# Side-chain replacements in a minibinder against the ribonuclease VapC

The target is the bacterial ribonuclease VapC: MSAKLVFVDTSAWIEYLNKTSHPAVKEVEESLMLNTAVTCKIVLAELLQGAKSEKEVELIKDLPSVVKVLEESPVVWQDAGLLANRLRKHGKTISLIDCYLAVLAKENKAAILTLDKHFEVIGNYI

The starting design is a 63-residue minibinder: MSDEEDEIKFIFLLKEYDDKSPEEIAEEFAKIYGDDYEYEVGISESEEDGDWVNVTIRKKEKQ

Here is the predicted structure of the unmutated complex.
């Protein structure tokens, strides 16, 4: 039975990299063991932005050696803008970055793994 | 109250999971946590994309 790709967002990566007791750590570990974990350059950039030590920076820089970094199609940003527009028409203000992550995950048939409740809005209205 | 700290969310487009119900998919994501965890499934219809599913996994409250 083939496993579906799991897009690990910034919030889930933070728990995993800090080795917390949060249950997301198990899910990230499972996706790494199954080779289904994917991420993207913006998430890696957010992790680097928040890193507090040289050791954390080196761990983040090494992630692409074990996690697929998704490539975007030529239209991902256009589609992200259209998604943000559609959400606004339904009364929801969702960041352009979150819309980009949703579109990228959709293009790659990946489920989004997140701790951020705001991502739920995308799935509940679109 | 901050009891949402132990929640995990999966968000995906249902049509990418051929022949599976949202509950079947939620159980696959939740299976590594055992009987101490429960899940909730939310479904959103999109005119352009079809159904989006939100699975929330959280630790059960005792009693």
């Amino acid at each position: 039975m083939s496993a579906k790709l799991v897009f690990v967002d910034t919030s889930a990566w933070i728990e995993y990299l800090n080795k917390t007791s949060h249950p997301a750590v198990k899910e990230v570990e499972e996706s790494l063991m199954l080779n289904t974990a994917v991420t993207c350059k913006i998430v890696l950039a957010e992790l680097l932005q928040g890193a507090k030590s040289e050791k954390e920076v080196e761990l983040i820089k090494d992630l692409p050696s074990v996690v697929k970094v998704l490539e975007e199609s030529p239209v991902v940003w256009q589609d992200a803008g259209l998604l943000a527009n559609r959400l606004r028409k339904h009364g929801k203000t969702i960041s352009l970055i979150d819309c980009y992550l949703a579109v990228l995950a959709k293009e790659n048939k990946a489920a989004i793994l997140t701790l951020d409740k705001h991502f739920e809005v995308i799935g509940n209205y679109i | 109250m901050s009891d949402e700290e132990d929640e995990i969310k999966f968000i995906f487009l249902l049509k990418e999971y051929d022949d599976k119900s949202p509950e079947e998919i939620a159980e696959e994501f939740a299976k590594i946590y055992g009987d101490d965890y429960e899940y909730e499934v939310g479904i959103s219809e999109s005119e352009e994309d079809g159904d989006w599913v939100n699975v929330t996994i959280r630790k059960k409250e005792k009693q």

The site centres on a target strand whose I112 and T114 pair with the backbone of the binder's first strand. Around it, the target presents a helical patch from P23 to E30, another from K117 to N124, and the lysines K4, K106 and K109. All interfaces described here are model-generated, and all effects on binding are predicted from them rather than measured.

Each step makes several replacements in the working design, the best binder up to that point, and is judged against it.

## The paired strand and its flanks

As for I11Q/N54K, the binder is predicted to end up binding far worse. Binder I11 pairs its backbone with target I112 and rests against target F119, while binder N54 lies against target E120. A lysine might seem to suit that glutamate, but the variant cannot be placed reliably, and neither replacement can be singled out.

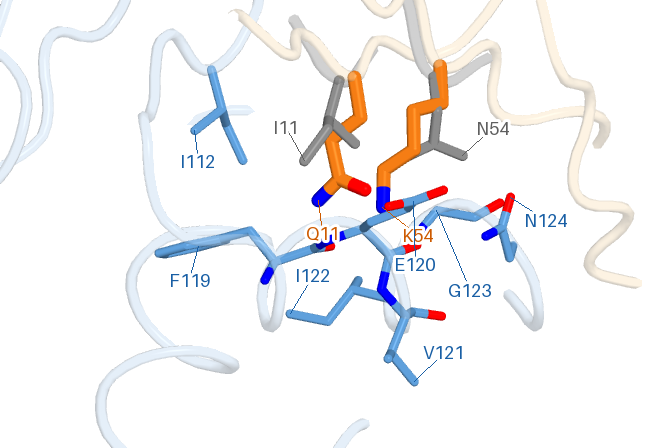
I11Q/N54K laid onto the earlier pose near target I112, F119 and E120, with old side chains gray, new ones orange and target residues blue. Here and below, any dashes link polar atoms that lie close in one sampled model; only those that persist from model to model count as bonds in the text.

Modeling suggests that, upon I11K/Y33W/G50Y, the binder loses much of its affinity. Binder Y33 hydrogen-bonds to target E27 and the backbone of target P23, whereas binder G50 has no stable contact. No dependable pose emerges. A bulkier ring at 33, or a charge at 11 beside target F119, could be responsible.

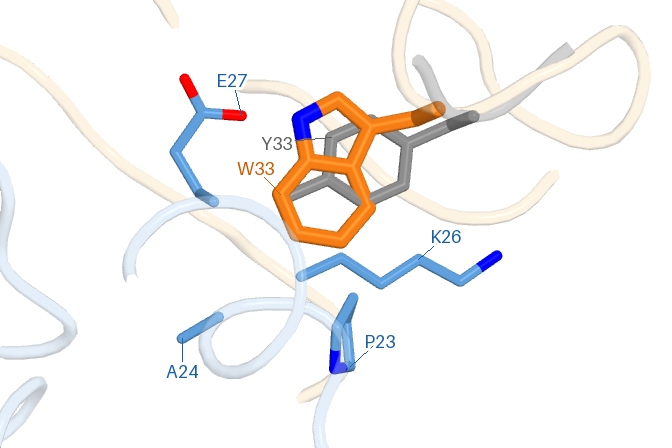
Y33W laid onto the earlier pose near target P23, K26 and E27.

The I8L/D49H variant's predicted engagement with the target fades sharply. Binder I8 sits against target P23 and A24, and binder D49 forms a salt bridge with target K106. Leucine shifts the side chain's branch point and histidine removes the negative charge. Either may matter, since the new pose is uncertain.

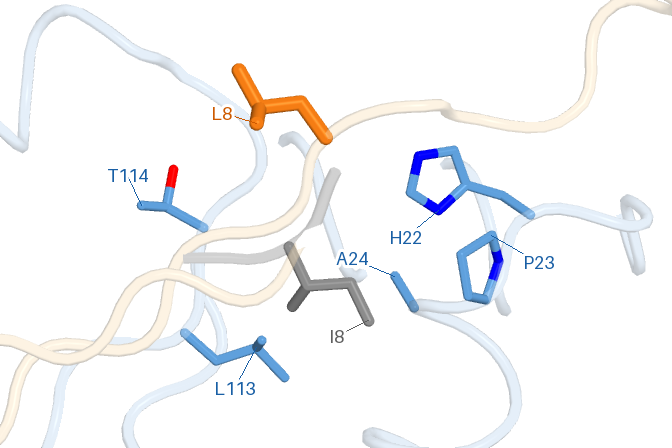
I8L laid onto the earlier pose near target P23, A24 and L113.

The binder bearing F10L/E16M/F29T is expected to stick far worse than the working design. Binder F10 covers target E27 and L113, binder F29 grazes the same area, and binder E16 meets target K4 and K109. With no reliable pose, one can only infer that removing two neighbouring rings, or an acid near lysines, is costly.

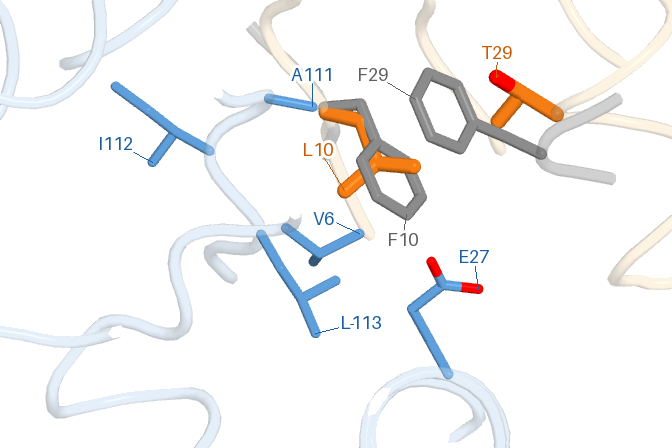
F10L/F29T beside target V6, E27, A111 and L113.

When it comes to Y17N/N54W, predicted binding gets worse. Binder Y17 lies along target K4, a contact for which asparagine offers less surface, and tryptophan adds considerable bulk opposite target E120. The variant's placement is too uncertain to distinguish these explanations.

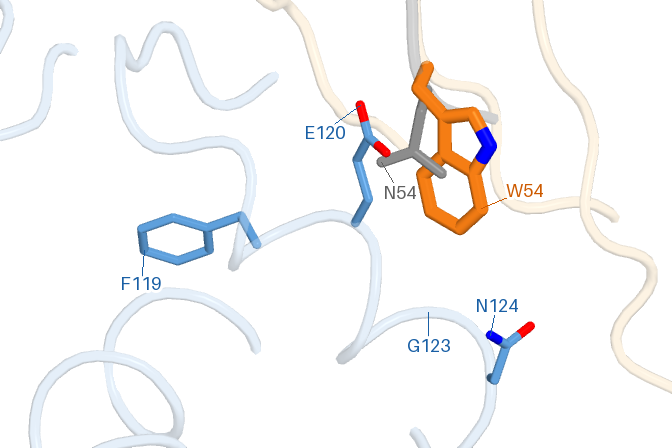
N54W beside target F119, E120, G123 and N124.

## The helical patches and the lysine rim

As for E16D/S44A/E45P, the modelled binder ends up binding far better, and all three replacements are carried forward. Binder D16 keeps the backbone hydrogen bond to target K4 and the contact with target K109. Binder A44 still touches target N124 but gives up serine's hydrogen bond, and position 45 has no lasting contact before or after. The contacts do not explain the gain, although proline may stiffen the binder locally.

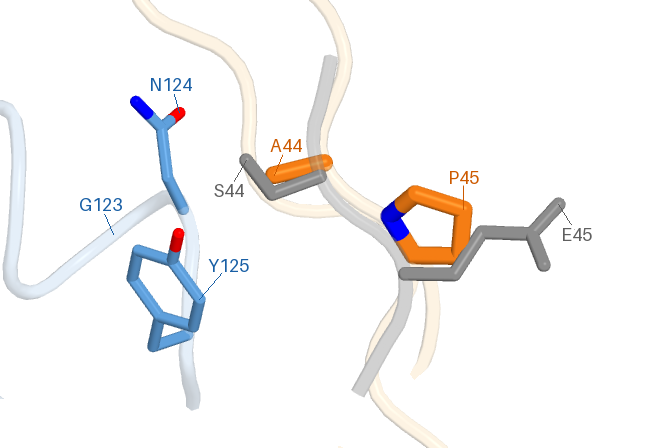
S44A/E45P beside target G123, N124 and Y125.

Modeling suggests that I8Q/S46T/D49V/T56R costs the binder a large part of its affinity. In the working design, I8 reaches target P23, A24, E27 and L113, while binder S46 and T56 make little or no contact. No trustworthy pose results. An amide in that largely nonpolar niche and loss of the charge facing target K106 are plausible causes.

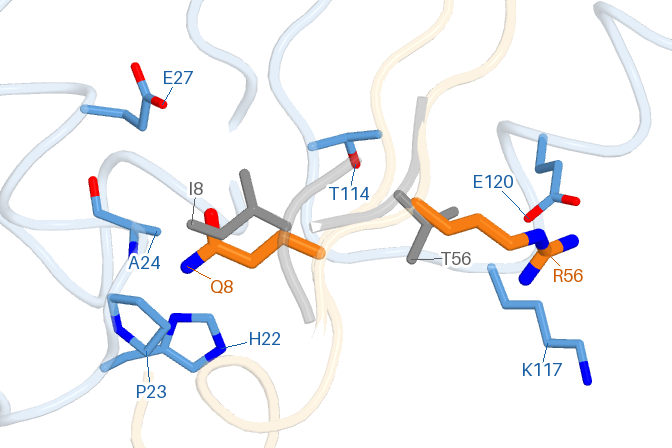
I8Q/T56R laid onto the earlier pose near target P23, A24, K117 and E120.

The I8Y/D16Q/N54Q variant's engagement is also computed to fall steeply. Tyrosine may crowd the niche beside target P23 and A24, and the glutamines remove an acid near target K109 and lengthen the side chain facing target E120. These remain conjectures, because the variant finds no settled placement.

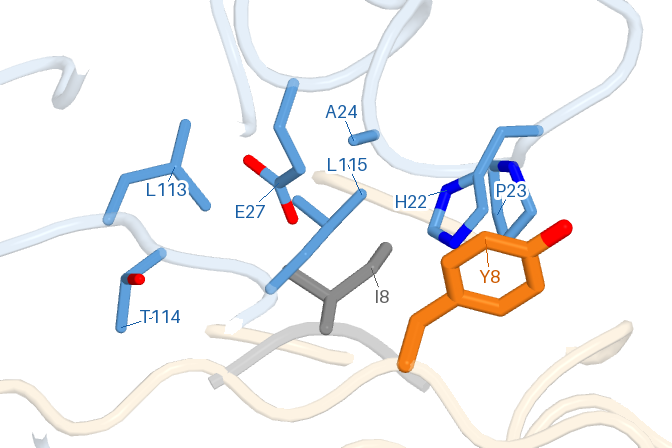
I8Y laid onto the earlier pose near target P23, A24, E27 and L113.

The binder bearing E7P/I8E/F29Q/D49V is predicted to hold the target far more weakly than the working design. Binder E7 and F29 only brush the target, but proline constrains the backbone just before the paired strand. Glutamate at 8 would approach the like-charged target E27, and valine cannot form a salt bridge with target K106. The pose is again unresolved.

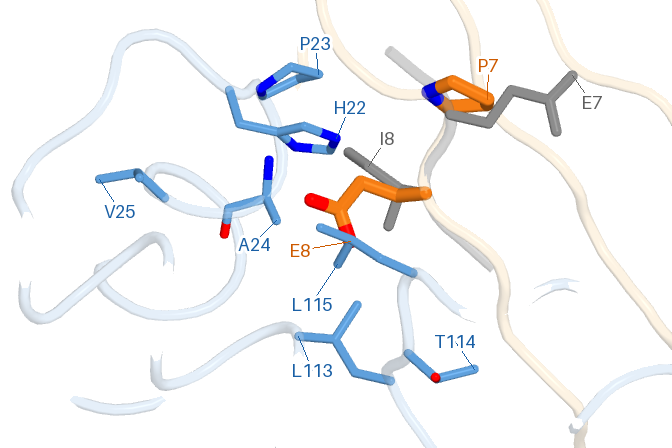
E7P/I8E laid onto the earlier pose near target H22, P23, A24 and L115.

With A44F/I57V, modelled binding gets much worse. Binder F44 touches target G123 as well as N124, while position 57 loses its faint contact with target E27. Elsewhere, binder Y33 loses its hydrogen bond to the backbone of target P23. The larger ring may therefore gain local contact at the price of shifting the binder, though the valine could also contribute.

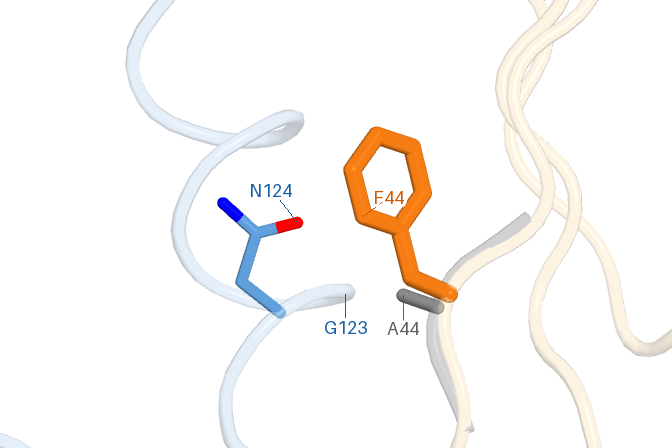
A44F beside target G123 and N124.

## The surface from target T114 to E120, and the E27 patch

As for K9Y/N54T, the binder is predicted to bind better, and both replacements join the working design. Position 9 keeps its backbone pairing with target T114. Tyrosine gives up the salt bridge to target E120 but adds target L115 and D116 to the existing contacts with target T114 and K117. Broad packing may be worth more here than an ion pair, although binder T54, still against target E120, may share the credit.

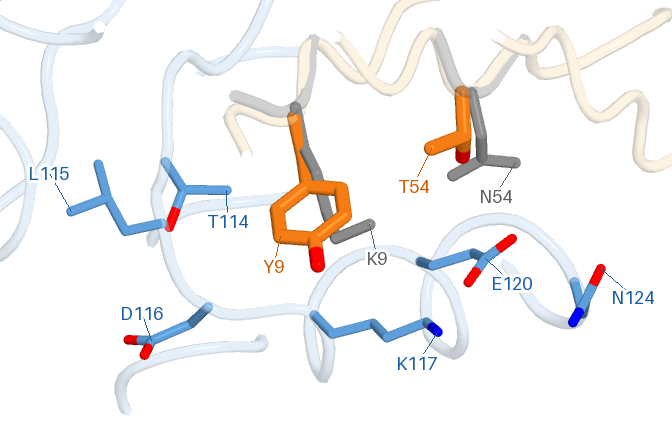
K9Y/N54T beside target T114, L115, D116, K117 and E120.

Modeling suggests that, upon Y9K/K20Y/I57F, affinity drops greatly. Binder K9 recovers the salt bridge to target E120 but loses its packing along target T114, L115 and D116. Binder Y20 newly reaches target M1, binder F57 has no stable contact, and binder D16 gains a salt bridge to target K109. The result fits a preference for tyrosine at 9, though a ring at 57 might also disturb the fold.

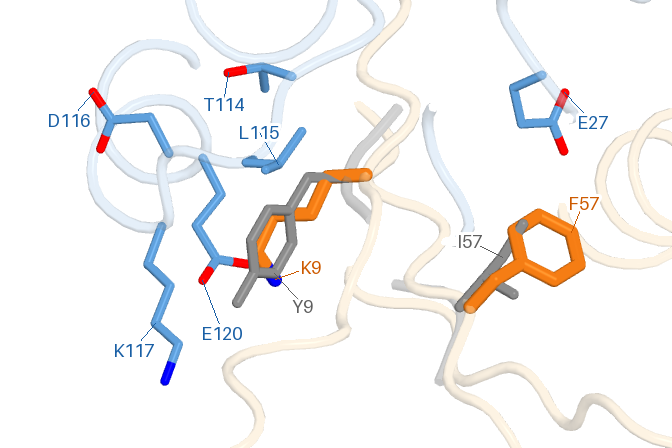
Y9K/I57F beside target E27, T114, K117 and E120.

The F10L/Y33L/A44S variant's predicted engagement remains about steady, and the working design is kept. Binder L10 retains target L113 but not E27. Binder L33 preserves tyrosine's packing without its hydrogen bond, and binder S44 restores the bond to target N124. Binder F29 settles against target V6 and E27, and binder D16 pairs with target K109, so gains and losses may cancel.

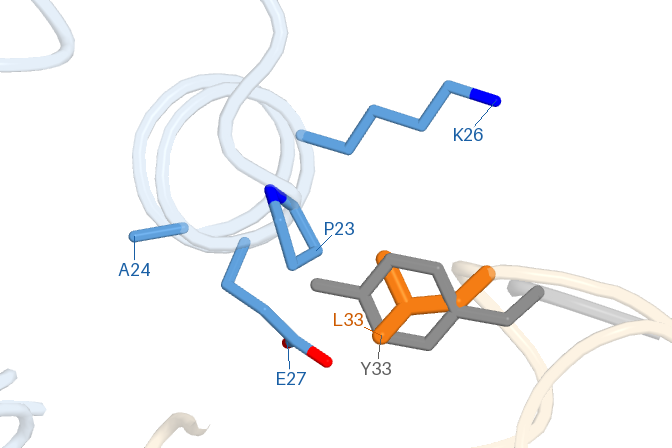
Y33L beside target P23, K26 and E27.

The binder bearing Y9R/A44E is expected to stick less well than the working design. Binder R9 keeps the backbone pairing, but its packing narrows to target K117, whose positive charge now lies close to its own. Binder E44 touches target N124 as alanine does. Repulsion and the lost ring surface offer a likely, though not isolated, explanation.

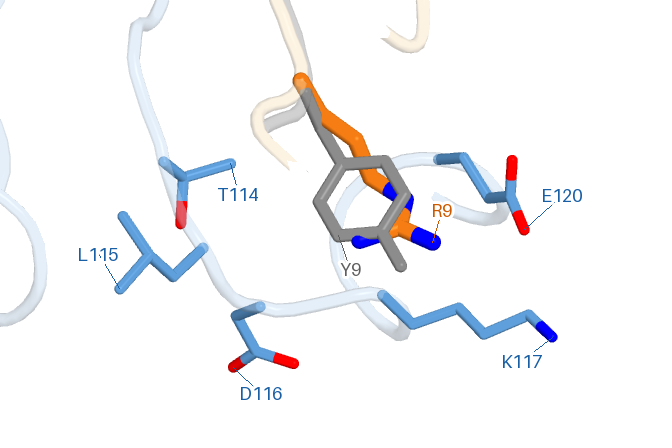
Y9R beside target T114, D116 and K117.

## The interface edges and the strand between them

When it comes to E7R/D16F/K20G/D49N, computed binding gets far worse. Binder R7 gains a backbone hydrogen bond to target H22, binder F16 stays against target K109, and position 20 remains out of contact. Binder N49 exchanges the salt bridge for hydrogen bonds to target K106 and the backbone of target I126. Neutral side chains seem poor substitutes for acids along this lysine-rich edge.

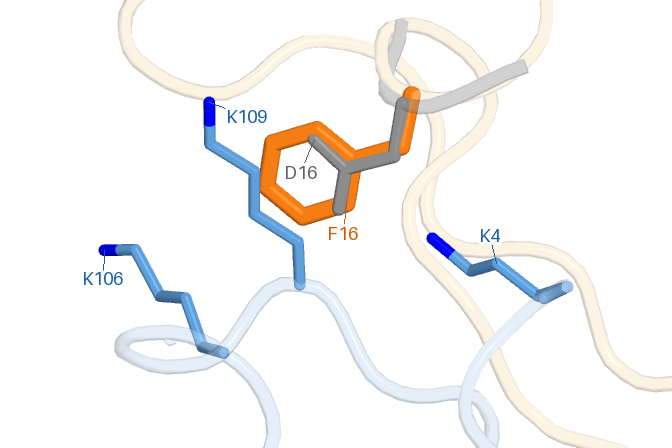
D16F beside target K4, K106 and K109.

As for F10Y/D18S/I32Q/Y33W, the binder ends up with far weaker predicted binding. Binder Y10, Q32 and W33 all hydrogen-bond to target E27. However, position 32 no longer packs across target K26, E27 and E30, position 33 loses its bond to target P23, and position 18 leaves target M1. Polar groups must shed water to pair, so the new bonds may not repay the lost packing.

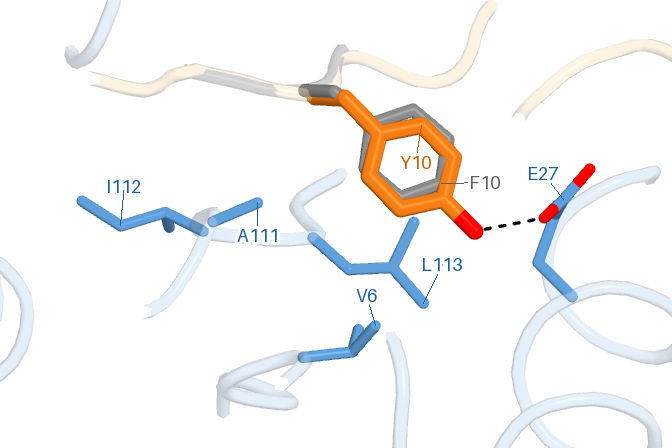
F10Y beside target V6, E27 and L113.

Modeling suggests a large loss of affinity upon D3Q/W52G. Binder D3 has no persistent contact, whereas binder W52 spans target K106, G123 and I126. Glycine removes that whole side chain and tends to destabilize strands. It is the likelier cause, although the variant yields no reliable pose to inspect.

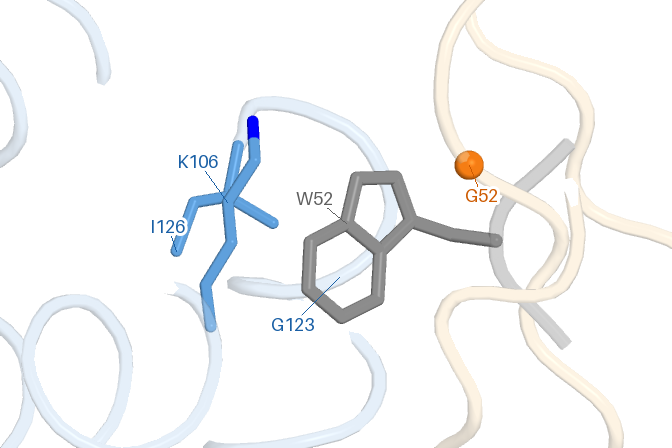
W52G beside target K106, G123 and I126.

The E7S/D16W/Y17F/I32H variant's modelled engagement fades greatly. Contacts at binder positions 7 and 17 are unchanged. Binder W16 spreads over target K106, K109 and A110 with a backbone bond to target K4, and binder H32 trades packing against target E27 for hydrogen bonds to it and target K26. These richer contacts do not explain the loss, though the acid at 16 is once more absent.

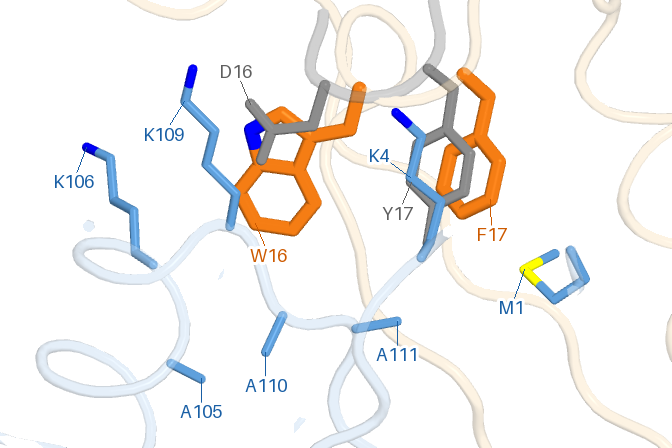
D16W/Y17F beside target K4, K106, K109 and A110.

The binder bearing I8A/F10L/I11N/K31S is predicted to stick better than the working design, and all four replacements are kept. Binder A8, L10 and N11 retain their predecessors' contacts, including the backbone pairing with target I112, and position 31 stays off the target. Binder E7 gains a backbone hydrogen bond to target H22. Binder W52 bonds to the backbone of target F119 while leaving target K106, and binder A44 leaves target N124. A slimmer strand may let the binder seat differently, but no single replacement can be credited.

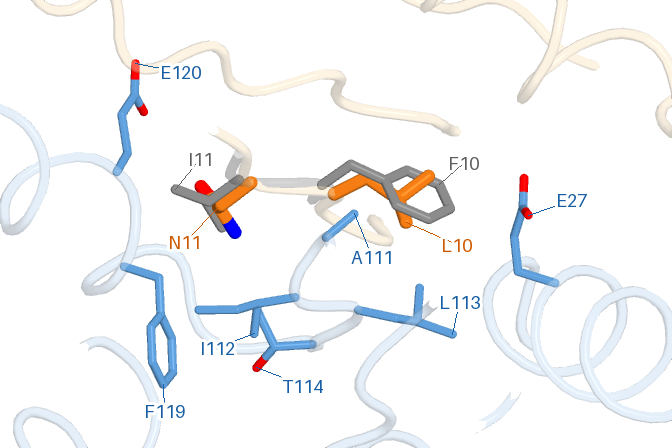
F10L/I11N beside target E27, I112, L113 and F119.

## The interface as a whole

The best design carries I8A/K9Y/F10L/I11N/E16D/K31S/S44A/E45P/N54T. Its interface is modelled with confidence, and it is predicted to bind far better than the starting design.

Its sequence is: MSDEEDEAYLNFLLKDYDDKSPEEIAEEFASIYGDDYEYEVGIAPSEEDGDWVTVTIRKKEKQ

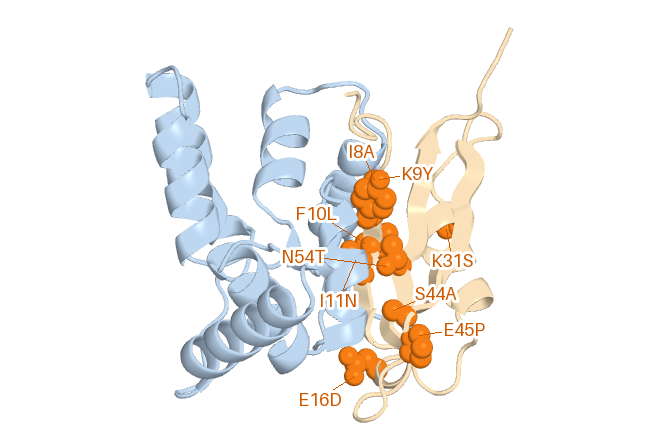
The final complex, with the target pale blue, the binder pale orange and side chains that differ from the start as orange spheres.

The predictions favor a binder whose positions 9 and 11 pair through the backbone with target T114 and I112. Because replacements always come in groups, each side-chain preference is an inference. Tyrosine at 9, lying along target T114 to K117, is preferred to lysine or arginine. Position 8 suits alanine or isoleucine, and position 10 leucine or phenylalanine. Position 11 accepts asparagine or isoleucine, while variants with glutamine or lysine fare badly, so length may matter more there than polarity.

Around the strand, the predictions favor acids at binder positions 16 and 49, facing target K109 and K106, and tryptophan at 52 against target G123 and I126. Small residues suit binder positions 44 (alanine or serine) and 54 (threonine or asparagine). The target's P23 to E30 patch appears best covered by isoleucine at 32 and tyrosine or leucine at 33, with binder F29 retained nearby. The changes to avoid are neutralizing the two acids, removing the tryptophan, adding bulk at 44 or 54, and trading nonpolar packing for extra hydrogen bonds to target E27.